Student: The target is an acylphosphatase from Methanomicrobiales, and the site lies along a helix and a neighbouring strand. The binder is a 64-residue minibinder.

Target sequence: MKTVEIKITGRVQGIGMRNCIRHLAGKLNIRGEVMNLPDGAVRIVATLDPILLDKFISTIYGCPRALIKDIETAEIQTRSFREFSILKTDD

Starting binder: MKKEKTLKISKKRVERLRKKFGVSKSQAQAIIHVARRNGEFESKEEFEQFLEQNARTIKKLLFN

The two are predicted to dock like this:
Amino acid sequence: MKTVEIKITGRVQGIGMRNCIRHLAGKLNIRGEVMNLPDGAVRIVATLDPILLDKFISTIYGCPRALIKDIETAEIQTRSFREFSILKTDD
Amino acid sequence: MKKEKTLKISKKRVERLRKKFGVSKSQAQAIIHVARRNGEFESKEEFEQFLEQNARTIKKLLFN
């Protein structure tokens, strides 16, 4: 298991993106969290089997209404999560 | 933590994949993302050749 930080840029807030991502993570049994960032991006922290990373990202590109400019990934120090949750922010 | 350099997912590159391989816009974006993550390229021409040679395989891996 590895923990990755995923940053999604583009027209990605205010369109149900976080709910889409939570649903996709649930389909793949991926645990972690997703939040809106102040700069308009969406950030995911996910703990997953590395084999699943490309599949997870590929399904994110399919989220409806999103106009994704880019997705960046970076491995970070491993974290444990009990579920995949949406972190509340003051959008 | 290290961040990898990325090649742009340009509209031209997406449209070329859509036409040649019969994939959707989102599928083309996913294929390009996976291709650039799984190789290192010295030029745009090298990346384009890799994409041409491997797009069908990447599509099957991602979407069956």

How do they meet?

Tutor: The structures here are modeled, so every binding effect is a prediction, not a measurement. On binder helix 2, S26, Q29 and H33 rest against target Y61, A30 meets target S58, and V34, R37 and N38 engage target D54. Binder R36 pairs with target D70, while L62 and F63 on helix 3 reach target S58. This is our initial reference, the best design so far, against which a candidate is judged.

Student: What happens with E4R, S26G, A30G and V34F?

Tutor: Predicted affinity is higher, making this the reference. Binder loop residue E4 had no stable contact; R4 forms salt bridges with target E5 and E72 and a backbone hydrogen bond with T73. The glycines only graze the target helix, and binder F34 lies against target K55 and S58, where valine met D54. The binder shifts, losing its R36 salt bridge. No single mutation can take the credit.

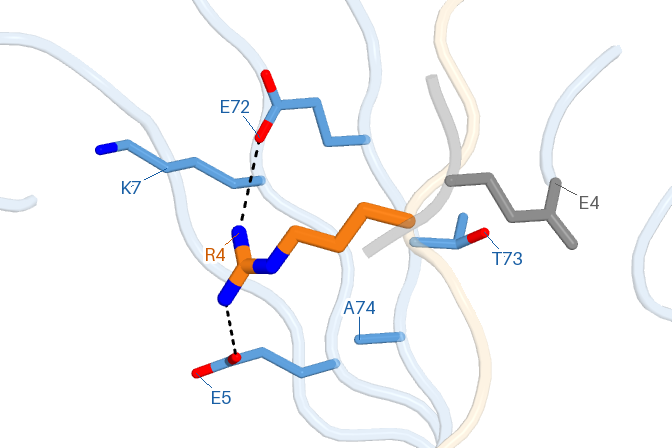
E4R near target E5, E72 and T73, with the old side chain gray, the new orange and target residues blue. Only one of the repeated predictions is pictured each time, with dashes for its possible hydrogen bonds; the text follows the consensus of the predictions, so the two can differ.

Student: And T6H with G26H?

Tutor: That candidate ranks far lower. Binder T6 brushed the target strand at D70 to E72, and G26 brushed target Y61 and G62; now no reliable binding arrangement emerges. Histidine may crowd position 26, though either mutation could be responsible.

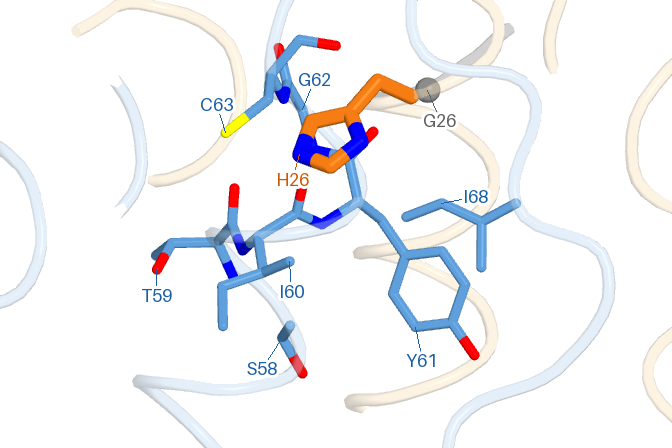
G26H laid onto the reference pose, near target S58, Y61 and G62.

Student: What about K2A, L61I, L62V and F63A?

Tutor: Predicted affinity is much lower. Binder K2 touched target E75, L61 grazed target K55, and L62 and F63 together covered target K55, S58, T59 and G62. The candidate cannot be placed with confidence, plausibly because smaller side chains at 62 and 63 remove hydrophobic packing.

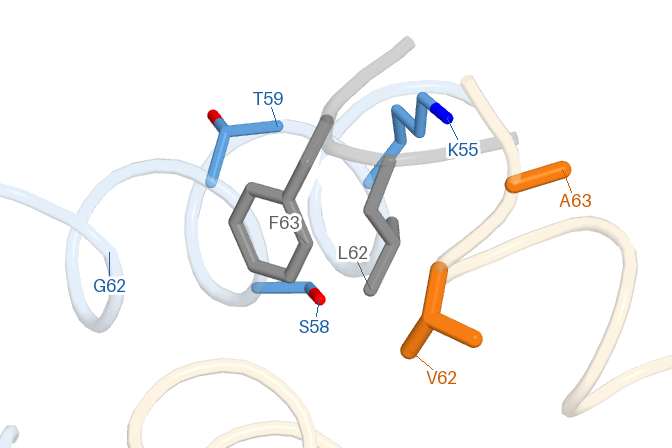
L62V and F63A beside target K55, S58, T59 and G62.

Student: How does H33Y fare?

Tutor: It ranks better and is carried forward. Histidine lay against target I57 and Y61 and hydrogen-bonded to S58. Tyrosine gives up that bond but contacts all three, plus target D54. Its larger ring probably covers this helix face more fully.

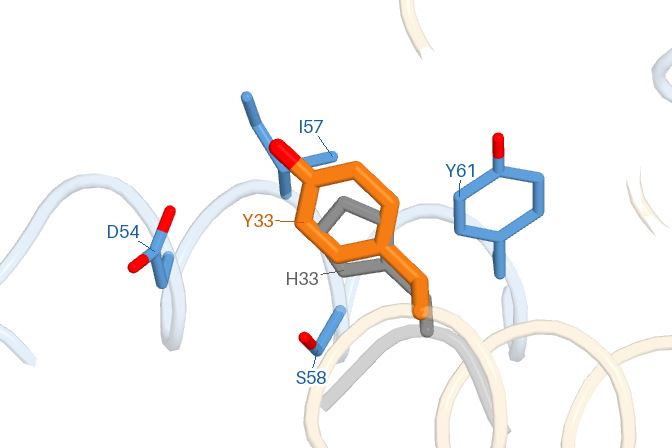
H33Y beside target D54, I57, S58 and Y61.

Student: What do K3Y, T6Y, I9Y and G30Y do?

Tutor: Together they rank far worse. In the binder loop, K3 skimmed the target strand, T6 hydrogen-bonded to target D70 and I9 leaned on target Y61. Binder G30 sat close to target S58 and Y61. No dependable pose remains; tyrosine may not fit at 30, but the loop mutations could also matter.

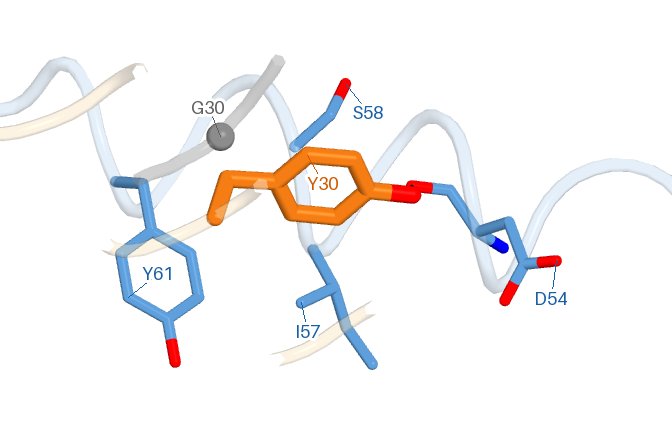
G30Y with target D54, I57, S58 and Y61.

Student: And F34H alone?

Tutor: Predicted affinity is far lower. Phenylalanine spanned target D54, K55 and S58, whereas histidine hardly reaches S58. A new contact between binder K2 and target I76 does not compensate. The smaller, more polar ring seems less suited to covering this patch.

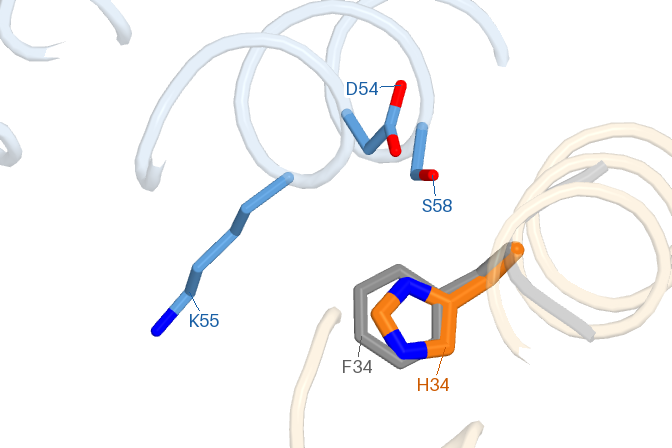
F34H beside target D54, K55 and S58.

Student: What about G30P?

Tutor: It ranks much lower. Glycine lightly touched target S58 and Y61; with proline, the binder has no convincing placement. Proline adds bulk and lacks the backbone hydrogen a helix needs, so it may crowd the interface or distort helix 2.

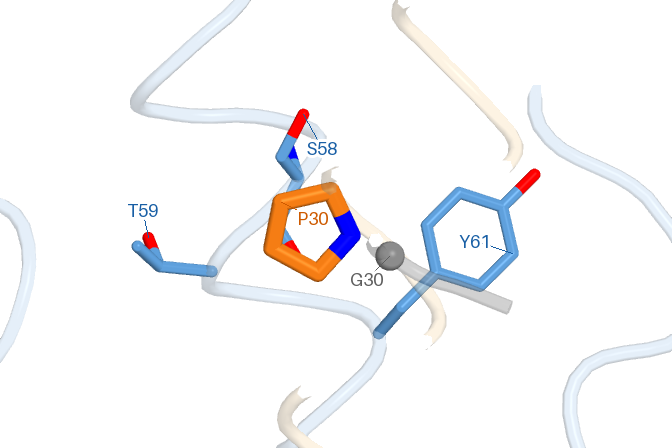
G30P laid onto the reference pose, near target S58, T59 and Y61.

Student: Suppose Y33F comes with F34R?

Tutor: The pair ranks far worse. The original rings covered target D54, K55, I57, S58 and Y61, and the candidate's pose is uncertain. Given F34H, losing phenylalanine at 34 is a reasonable suspect, but the tyrosine hydroxyl's role is not isolated.

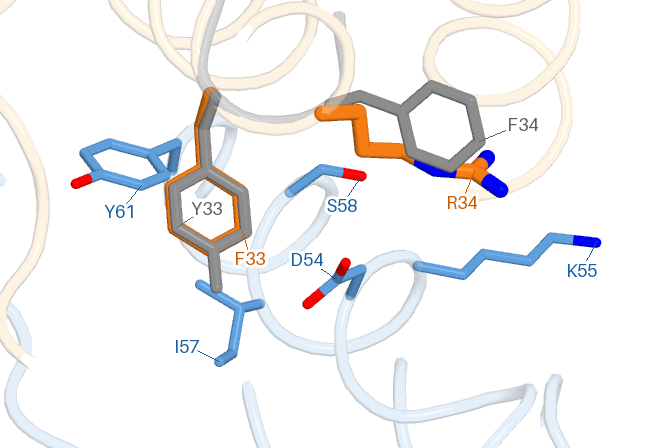
Y33F and F34R with target D54, K55, I57, S58 and Y61.

Student: How about N38Q and Q53K?

Tutor: This candidate ranks higher and becomes the reference. Binder residue 38 only grazes target D54 before and after, and 53, on helix 3, has no lasting target contact either way. The contacts do not explain the gain.

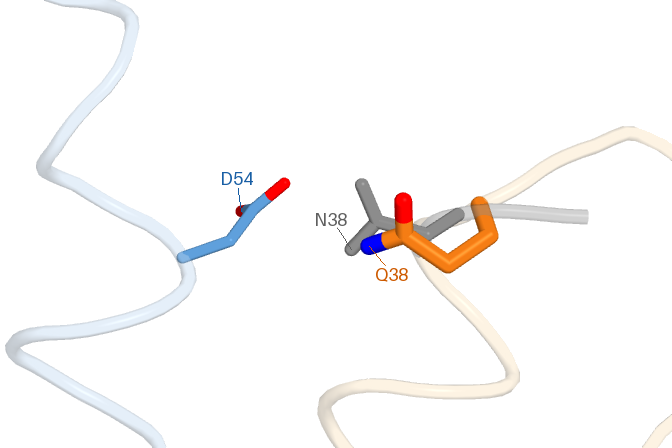
N38Q beside target D54.

Student: And K8R with Q29K?

Tutor: Predicted affinity is essentially unchanged, so the reference stays. Neither residue at binder position 8 holds a target contact, and lysine at 29 rests on target Y61 as glutamine did, perhaps because both offer the ring a stretch of carbon chain.

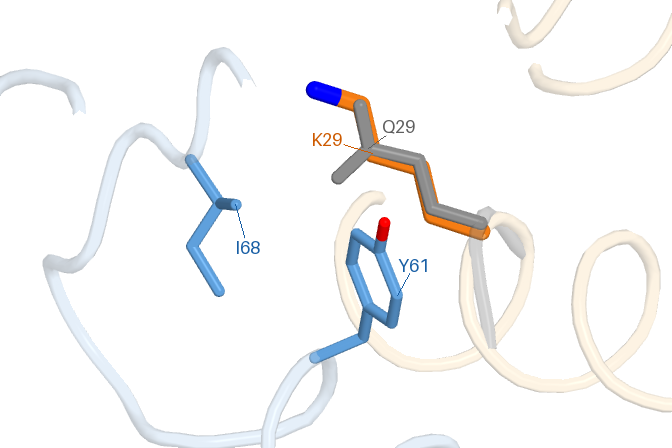
Q29K near target Y61 and I68.

Student: What follows from K2E and G30A?

Tutor: A much lower predicted affinity. Binder position 2 loses its faint contact with target E75, and A30 presses on target S58. Binder L61 gains a backbone hydrogen bond to target K55, but F63 leaves target G62. Even a methyl group may hold the helices apart, although repulsion between binder E2 and target E75 could contribute.

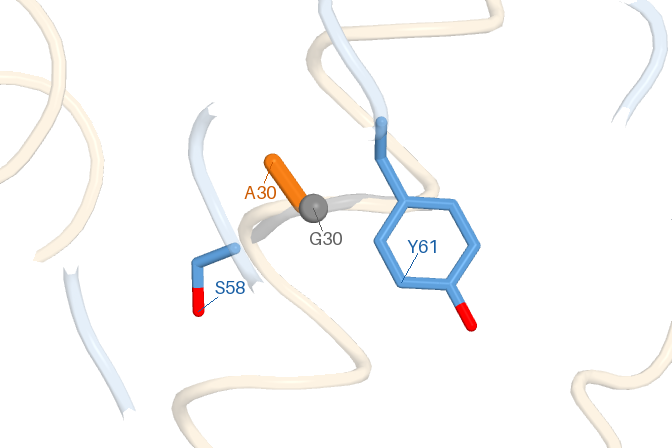
G30A beside target S58 and Y61.

Student: What about G30Q and F63L?

Tutor: They rank far lower. Binder G30 lay near target S58 and Y61, and F63 covered target T59 and G62; afterward no pose is trustworthy. Added bulk at 30, the missing ring at 63, or both may be responsible.

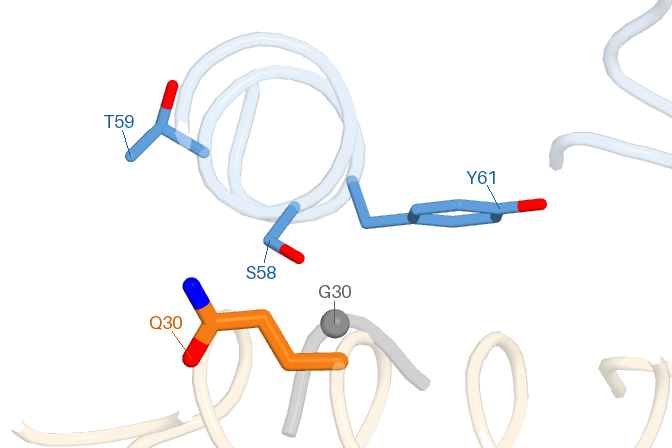
G30Q near target S58, T59 and Y61.

Student: How does K5R fare?

Tutor: It ranks about the same and is not kept. Lysine in this binder loop skimmed target D70 to T73, while arginine forms salt bridges with D70 and E72. Such exposed pairs may gain little over interacting with water.

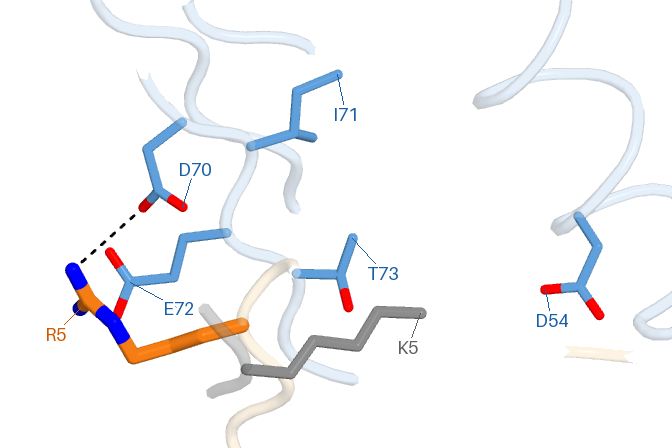
K5R near target D70, I71, E72 and T73.

Student: And G30V with L62T?

Tutor: Predicted affinity is far lower. Binder G30 grazed target S58 and Y61, and L62 nestled against target K55, S58 and T59. The candidate finds no reliable placement. Branched valine may obstruct the approach, and threonine is shorter and more polar than leucine; their effects cannot be separated.

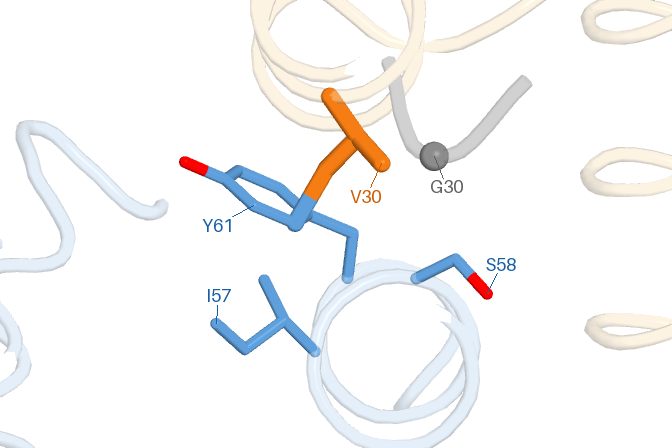
G30V beside target I57, S58 and Y61.

Student: What do K5R, T6L, K11E and F47L give?

Tutor: A candidate that ranks worse. Binder positions 5 and 6 lose their light touch on the target strand, and R4 loses its salt bridge to target E72. Binder positions 11 and 47, on helices 1 and 3, have no steady target contact before or after. Since K5R alone is neutral, the other mutations or the combination may unsettle the loop.

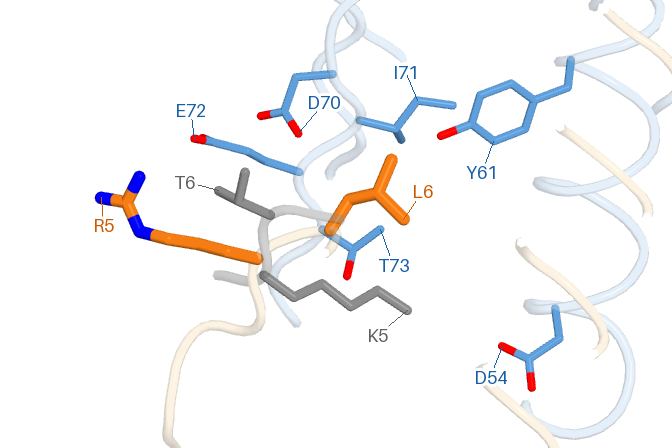
K5R and T6L near target D70, I71, E72 and T73.

Student: What about F63T?

Tutor: It ranks much worse. Phenylalanine covered target T59 and G62; threonine instead makes a backbone hydrogen bond to target K27 as the binder shifts. Binder L61 gains contacts, but R4, I9 and L62 lose theirs with target E72, Y61 and K55, respectively. The ring appears to anchor the whole arrangement.

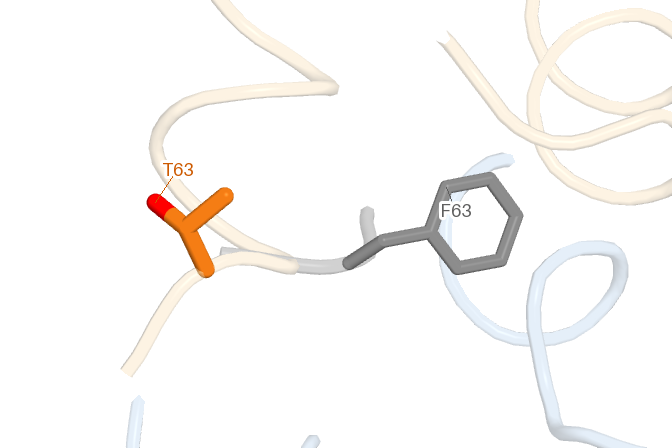
F63T, with the old binder laid onto the new pose.

Student: Which design is best overall?

Tutor: The one carrying E4R, S26G, A30G, H33Y, V34F, N38Q and Q53K. It ranks far better than the start, and its interface is predicted with confidence.

Final binder: MKKRKTLKISKKRVERLRKKFGVSKGQAQGIIYFARRQGEFESKEEFEQFLEKNARTIKKLLFN

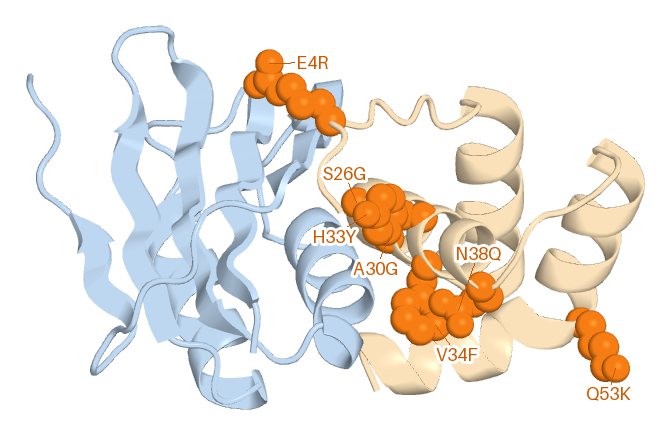
The final complex, with the target pale blue, the binder pale orange and side chains that differ from the start as orange spheres.

Student: So what does this target want from a binder?

Tutor: The predictions favor large aromatic and hydrophobic side chains over the target helix from D54 to G62: binder Y33, F34, L62 and F63. Single mutations support the three rings, while L62 changes only alongside other positions. Between them, the predictions favor glycine at binder position 30, and possibly 26, apparently to let the helices approach closely. Every candidate replacing G30 ranks far lower, though only proline is tested alone.

Around that core, binder I9 and Q29 rest on target Y61, and the positive R4 and R37 pair with target E72 and D54, respectively. Extra salt bridges do not necessarily raise predicted affinity. The predictions argue against bulk or proline at binder position 30, smaller or polar replacements at 34 and 63, and probably shortening L62 or pulling the loop off the target strand.